The target is a Rho-GAP domain-containing protein from Pedobacter.

Target sequence: MSDKDLLVVISEMLRKQDQHSEILSNQTKILNHHSEILNMHTKNFEEMGSTLKSLLDISITQFEKQQIFNEQMLDKLDNLGKP

Starting minibinder: DKMAERVDGMNYEELKRFVDEEPGAALEIAKAVVRQIIKYNRRIIDTLKALKASSSPKEKARLMKEYFEALAMLLKYQRKLRMLGEILEERVNN

Predicted structure:
């Protein structure tokens, strides 16, 4: 196993992480805003519920795509260790 | 995960020395770090799904806290993977 082969796999993972960084940052910012509203105990949960549901669907999809890619990369790393 | 425990507190120089001195360490570190990334990414997915299903403001607040805690751990291991990538890039280019 060469460091070059390992670096190719790790670099692919890092590029994917960078591609998703802006989306993840924005989603986290919106979730933090919603968390602050929930802590203030607002009466208008129906309005928040619709907007939050849409955000959660988008976020779940992005994390699920990342998970599939991460699992594929772990398989590649496992294969690099095999004779 | 014993390898994740071994490297969890290491800075760049400590990790570089470990990688330089131990044959196969880079691969085992990469596997261990990626397993942690998978673990916390799954925890985030499960937490977001629970948030979507929750009807209680108190439960939603608790789940939001769990999301941020899992995200912090995910980001930690992503930084560790980046550190390993930098070490390997230096070795390949020298």
């Amino acid at each position: 196993m060469s460091d070059k082969d390992l670096l190719v796999v790790i670099s692919e993972m890092l590029r994917k992480q960078d591609q998703h960084s802006e989306i993840l940052s924005n989603q986290t910012k919106i979730l933090n805003h919603h968390s602050e509203i929930l802590n203030m105990h607002t009466k208008n949960f129906e309005e928040m519920g619709s907007t939050l549901k849409s955000l959660l669907d988008i976020s779940i999809t992005q994390f699920e795509k990342q998970q599939i890619f991460n699992e594929q990369m772990l398989d590649k790393l496992d294969n690099l260790g095999k004779p | 995960d014993k390898m994740a425990e071994r490297v969890d507190g290491m800075n760049y120089e400590e990790l570089k020395r470990f990688v330089d001195e131990e044959p196969g360490a880079a691969l085992e570190i990469a596997k261990a770090v990626v397993r942690q990334i998978i673990k916390y990414n799954r925890r985030i997915i499960d937490t977001l799904k629970a948030l979507k299903a929750s009807s209680s403001p108190k439960e939603k607040a608790r789940l939001m806290k769990e999301y941020f805690e899992a995200l912090a751990m995910l980001l930690k291991y992503q930084r560790k993977l980046r550190m390993l990538g930098e070490i390997l890039e230096e070795r390949v280019n020298n």

All structures and binding outcomes here are computed, not measured.

## Round 1

Q: Do the binder replacements K49A, K52L, L74M and R91E favour or disfavour binding?

A: They disfavour predicted binding. K49, K52 and R91 originally form salt bridges with target E64, D57 and D3. Losing these positive charges plausibly hurts, though the variant cannot be placed reliably. The starting design remains the incumbent.

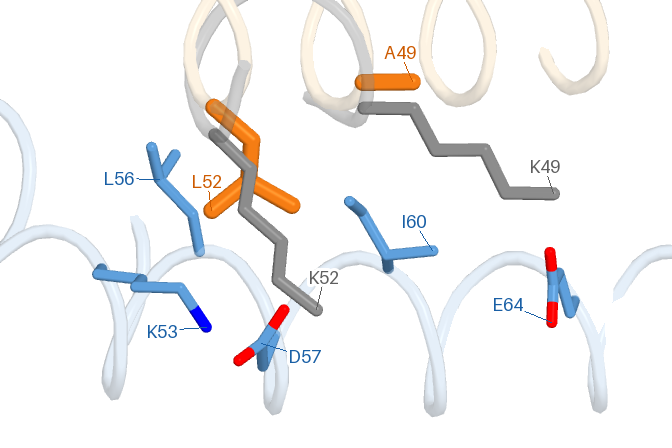
K52L and K49A near target L56, D57, I60 and E64, with old side chains gray, new ones orange and target residues blue. Here and below, any dashes link polar atoms that lie close in one sampled model; a bond that most other predictions lack is treated as absent in the text.

## Round 2

Q: Does M64F help or harm binding?

A: It harms predicted binding and is dropped. On helix 4, M64 rests against target H34, S35, L38 and L52. A rigid ring may fit poorly in these surroundings, but its position is too uncertain to tell.

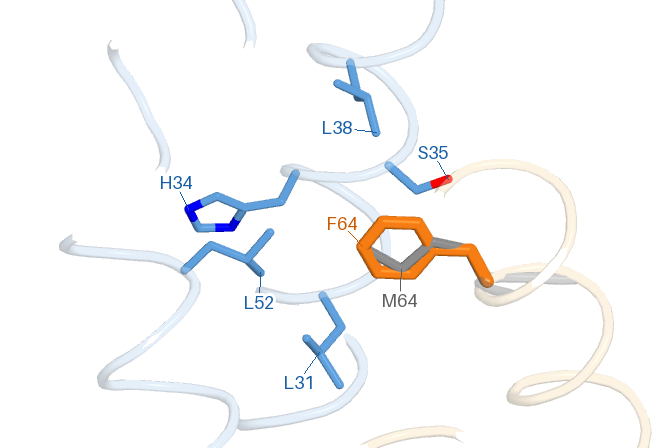
M64F near target H34, S35, L38 and L52.

## Round 3

Q: Do K49R, K60A, F68R and Q78R make the association less stable?

A: No, the modelled association becomes more stable, and all four carry forward. R78 keeps target Q17 and adds a hydrogen bond to H20. R68 trades aromatic packing for a hydrogen bond to target N32, A60 meets target F45, and R49 still pairs with target E64. No single replacement can take the credit.

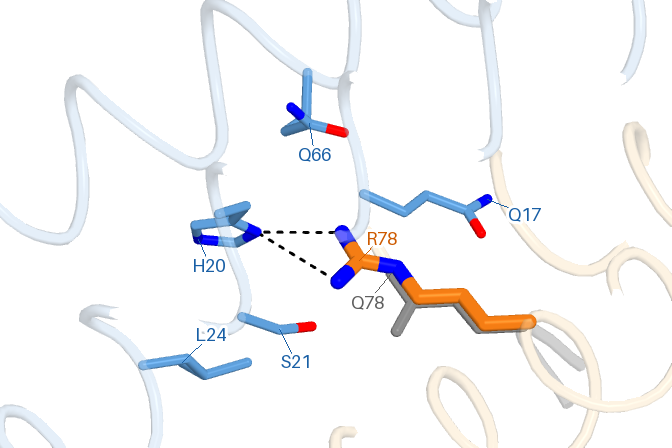
Q78R near target Q17, H20 and Q66.

## Round 4

Q: What would you anticipate from I38L, K52T, S56L and P57Y?

A: A large predicted decline, so the incumbent stays. Its I38 lies against target Q67, N70, E71 and L74, K52 pairs with target D57, and P57 touches target F45. With no dependable structure for the variant, the cause is unresolved.

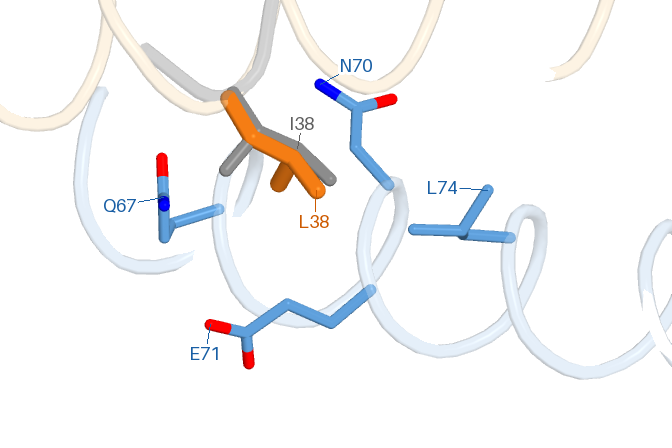
I38L near target Q67, N70, E71 and L74.

## Round 5

Q: Are K31S, L48E, R49N and R82M expected to enhance or reduce affinity?

A: They are expected to do neither, and are dropped. Salt bridges to target D78, E64 and D18 disappear, while E48 retains packing on target I60 and F63 and hydrogen-bonds to S59. Those bridges may be dispensable, or their loss offset.

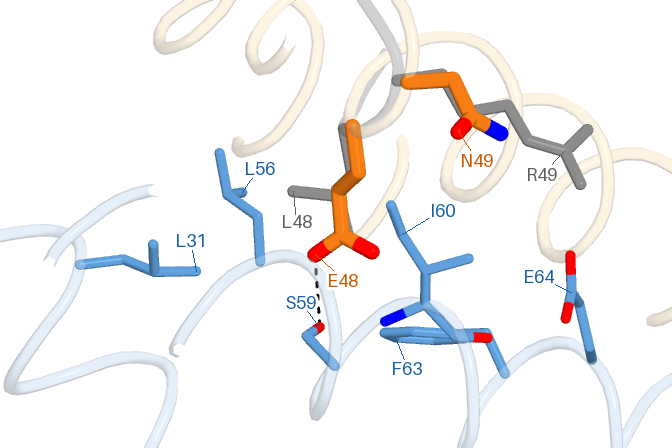
L48E and R49N near target S59, I60, F63 and E64.

## Round 6

Q: Does the variant with V34I, Y67I, R82E and L84M show enhanced affinity over the incumbent?

A: No, computed affinity is comparable, and the incumbent stays. Y67's hydrogen bond to target T28 goes, E82 brings like charge near target D18, and M84 only grazes target I10. The contacts do not explain this tolerance.

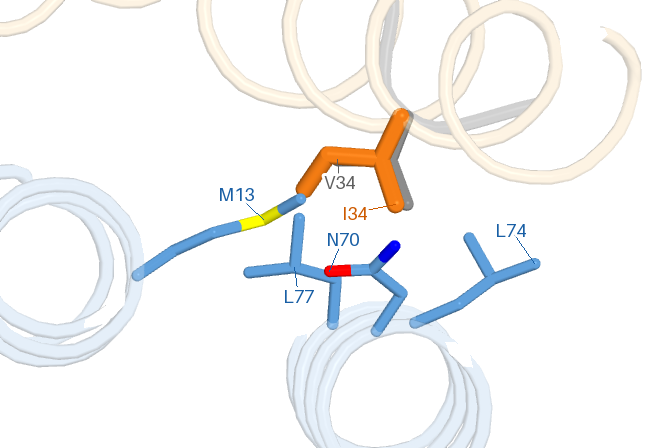
V34I near target M13, L74 and L77.

## Round 7

Q: Do A26P, R49K, R78W and V92I favour or disfavour binding?

A: Neither, by prediction, and none is kept. W78 exchanges the hydrogen bond to target H20 for packing against M13 and L14, possibly an even trade. K49 and I92 preserve their predecessors' contacts.

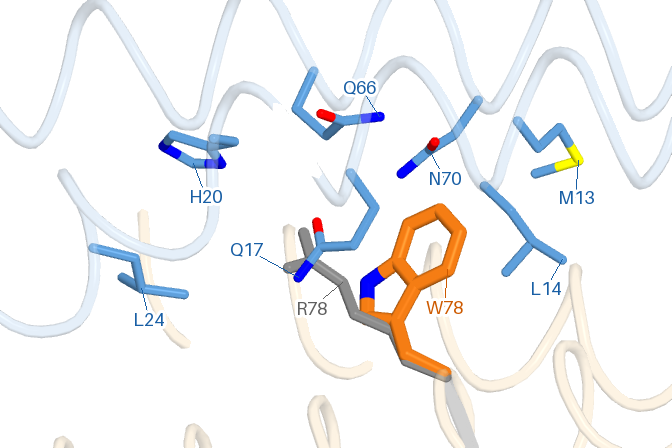
R78W near target M13, L14, Q17 and H20.

## Round 8

Q: Do A30D, V34K, M64K and L88H help or harm?

A: They harm predicted binding and are discarded. Position 34 loses target M13, while positions 64 and 88 cease to touch the target consistently. Polar side chains probably suit these largely hydrophobic patches poorly, though no one replacement is isolated.

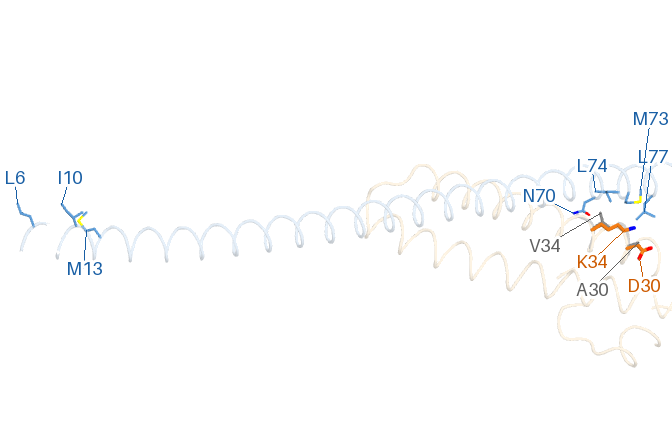
V34K and A30D near target M13, L74 and L77.

## Round 9

Q: Does P57D make the association less stable?

A: No, it is predicted to become more stable, and D57 joins the incumbent. Contact moves from target N39, T42 and F45 to L38. Aspartate often suits the beginning of a helix, as here in helix 4, but the contacts alone do not explain the gain.

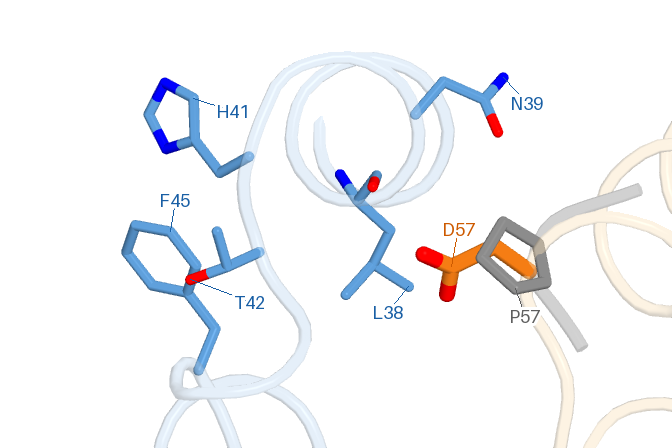
P57D near target L38, N39, T42 and F45.

## Round 10

Q: What would you anticipate from R35K, N41Q, R49K and L88I?

A: Essentially no predicted change, so the incumbent stands. These conservative replacements retain most partners: Q41 still hydrogen-bonds to target Q67, though it swaps F63's backbone for N70, and I88 still covers target D3, L6 and L7.

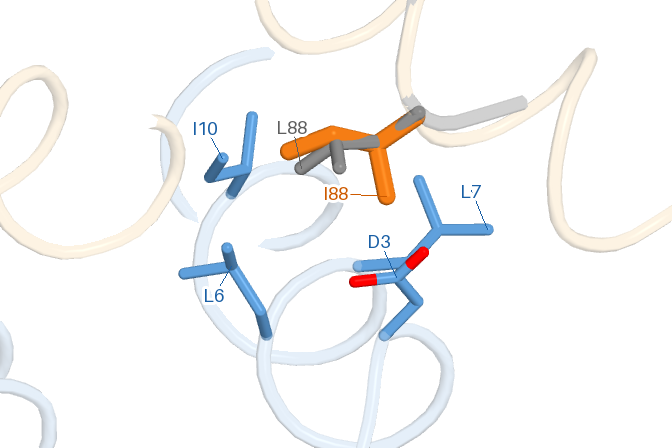
L88I near target D3, L6 and L7.

## Round 11

Q: Is A26S expected to enhance or reduce affinity?

A: Neither is expected, and A26 stays. Alanine only brushes target L6, and serine brushes M1, D3 and L6, suggesting a peripheral position on helix 3.

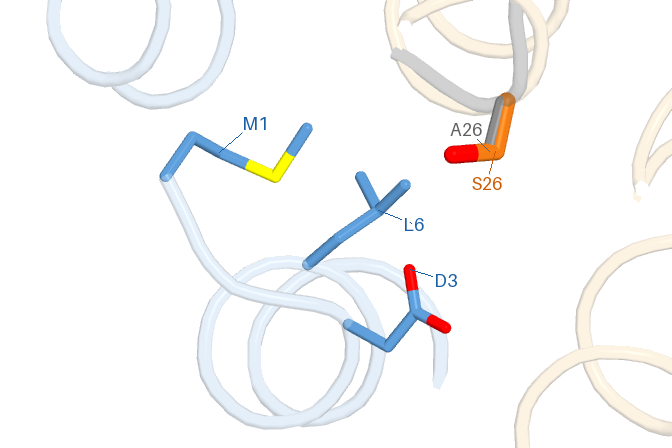
A26S near target M1, D3 and L6.

## Round 12

Q: Does I38M give higher affinity than the incumbent?

A: No, predicted affinity is comparable, and I38 stays. Methionine preserves packing against target N70, E71 and L74 and the backbone hydrogen bond to Q67, apparently doing the same job.

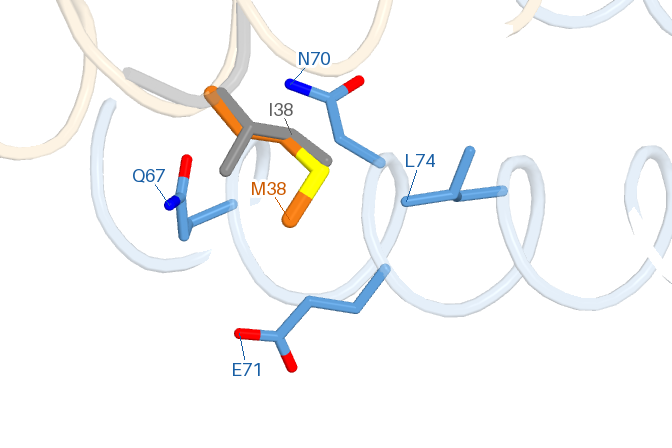
I38M near target Q67, N70, E71 and L74.

## Round 13

Q: Does L51I favour or disfavour binding?

A: It does neither in the model, so L51 remains. Both isomers lean on target L56, presumably offering similar hydrophobic surface.

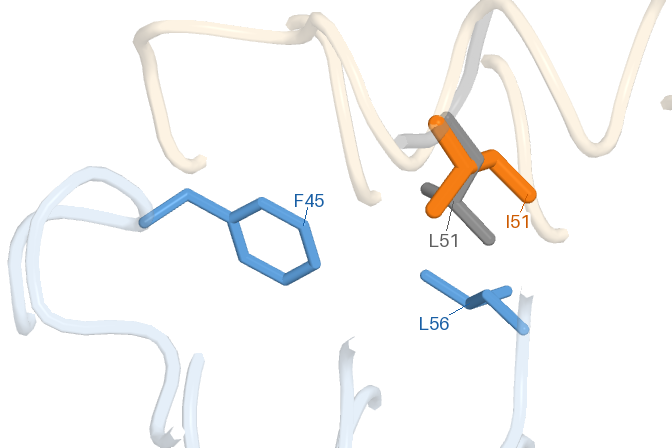
L51I near target F45 and L56.

## Round 14

Q: Does L27Q help or harm?

A: Neither, really, by prediction, and L27 remains. Leucine packs against target L6, L77 and L80. Glutamine instead touches target M1 and hydrogen-bonds to L77's backbone, which may compensate.

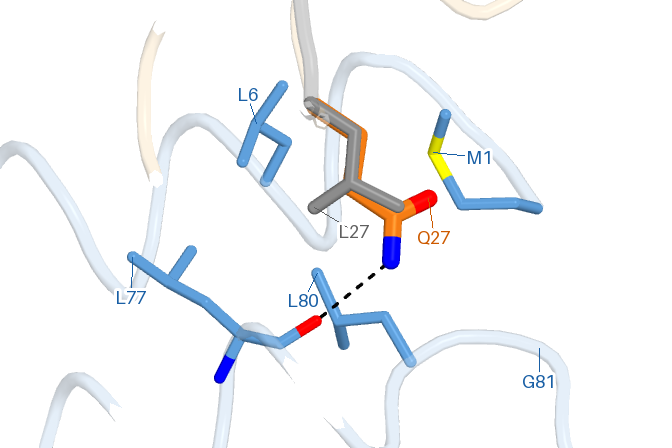
L27Q near target M1, L6, L77 and L80.

## Round 15

Q: Does A30K make the association less stable?

A: Yes, computed stability falls, so A30 is retained. Lysine still touches target L77, but the binder shifts and its L27 loses target L6 and L80. A long, charged side chain probably fits poorly in this hydrophobic spot.

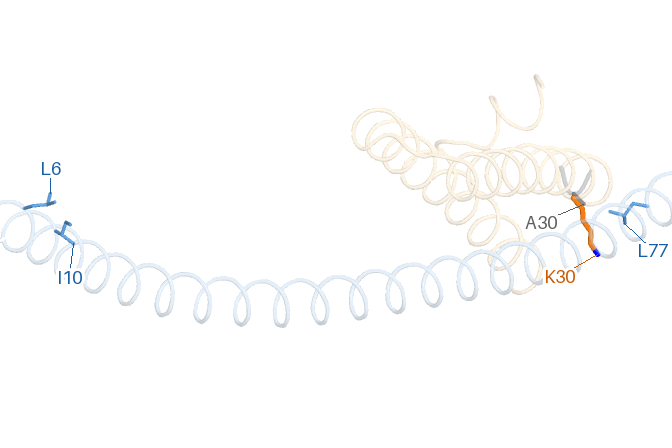
A30K near target L6, I10 and L77.

## Round 16

Q: What would you anticipate from A30V, K31W, I37S and I45F?

A: A predicted decline, leaving the incumbent in place. V30 gains target L6 and I10, but W31 forfeits the salt bridge to target D78, binder F45 loses target F63, and L27 leaves target L77 and L80. Added bulk may unseat helix 3.

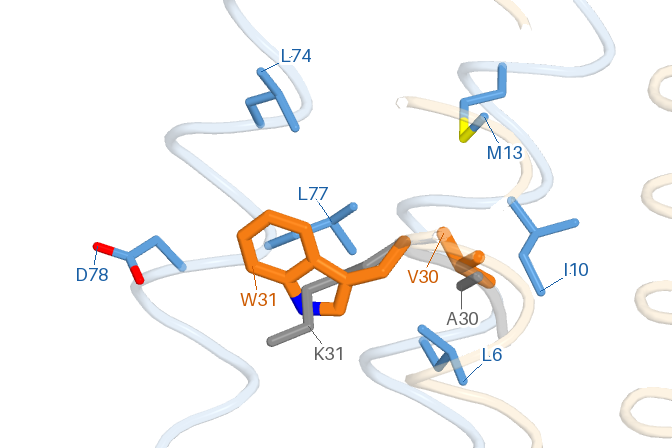
K31W and A30V near target L6, I10, L77 and D78.

## Round 17

Q: Are V34P, I38P, L81F and E89A expected to enhance or reduce affinity?

A: They are expected to reduce it sharply, and are discarded. F81 and A89 keep the existing partners, whereas P34 loses target L77 and P38 loses target N70 and E71. Proline lacks the backbone hydrogen that helices rely on, so distortion of helix 3 is a likely cause.

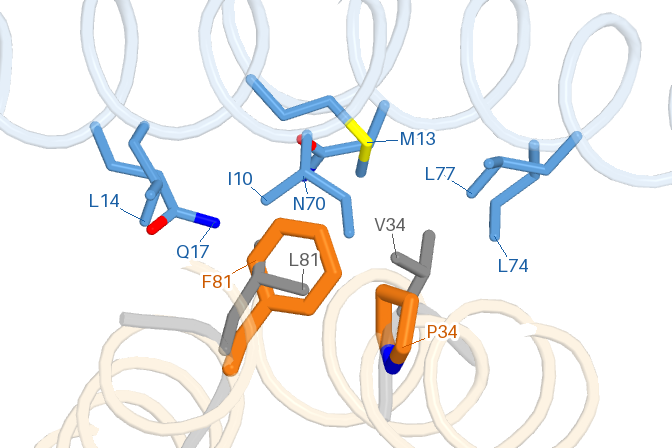
L81F and V34P near target I10, M13, L14 and L74.

## Round 18

Q: Does L88K give higher affinity than the incumbent?

A: No, modelled affinity is comparable, and L88 stays. Lysine loses target L7 but still touches L6 and forms a salt bridge with D3, perhaps balancing the loss.

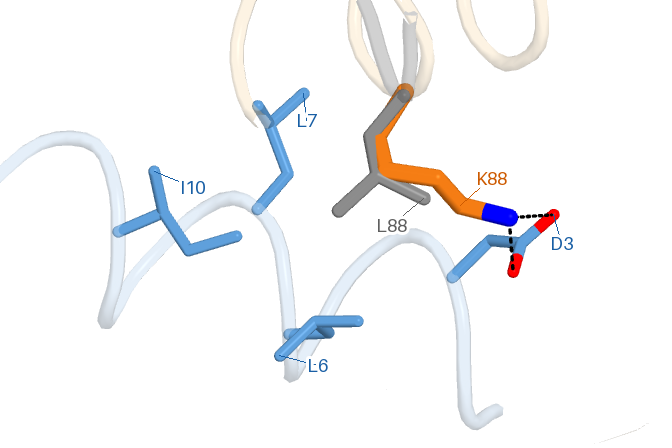
L88K near target D3, L6 and L7.

## Round 19

Q: Does M64F favour or disfavour binding in the present incumbent?

A: It strongly favours predicted binding and is kept. M64 here touches target L31 and N32, whereas the ring spans L31, H34, S35, L38 and F45. Binder L51 also gains target F45, and binder D57 hydrogen-bonds to that residue's backbone, although R68 loses its bond to target N32.

The same replacement fares worse in round 2, so context matters. The nearby K60A, F68R and P57D may have made room for the ring, but which of them is needed is untested.

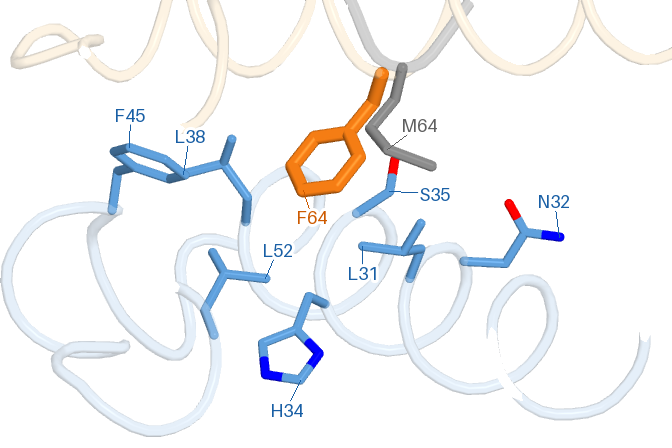
M64F near target L31, H34, S35, L38 and F45.

## The resulting design

The best design carries K49R, P57D, K60A, M64F, F68R and Q78R, and is predicted to bind far better than the start.

Final sequence: DKMAERVDGMNYEELKRFVDEEPGAALEIAKAVVRQIIKYNRRIIDTLRALKASSSDKEAARLFKEYREALAMLLKYRRKLRMLGEILEERVNN

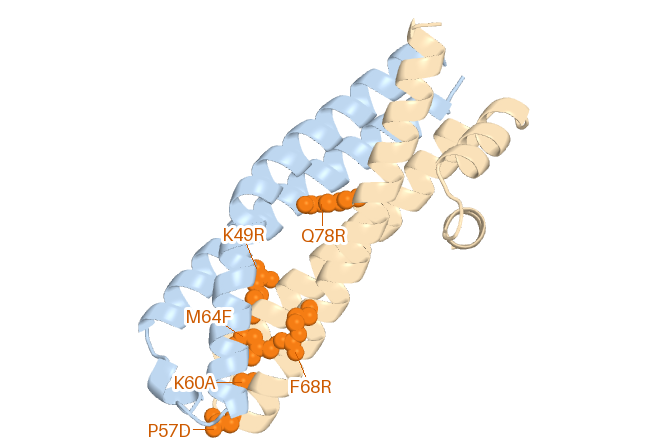
The whole complex, with the target pale blue, the binder pale orange and side chains that differ from the start as orange spheres.

The predictions favour a long, largely hydrophobic face on binder helices 3 and 4. On helix 3, small A30 and nonpolar V34 and I38 cover the patch around target L74 and L77, N41 hydrogen-bonds to target Q67, and I44, I45 and L48 surround target F63. On helix 4, L81, L84 and L88 meet the target's first helix.

The clearest predicted gains come from aspartate at binder position 57 and then phenylalanine at 64, in a design already holding A60, R68 and R78. Positive side chains at 31, 49, 52, 82 and 91 complement target acids, although those at 31, 49 and 82 appear replaceable, as do the residues at 26, 27 and 88.

The predictions argue against lysine at 30 and, from combined replacements only, against prolines within helix 3, extra bulk around 30 and 31, removing K52's charge, and making several hydrophobic contacts polar at once.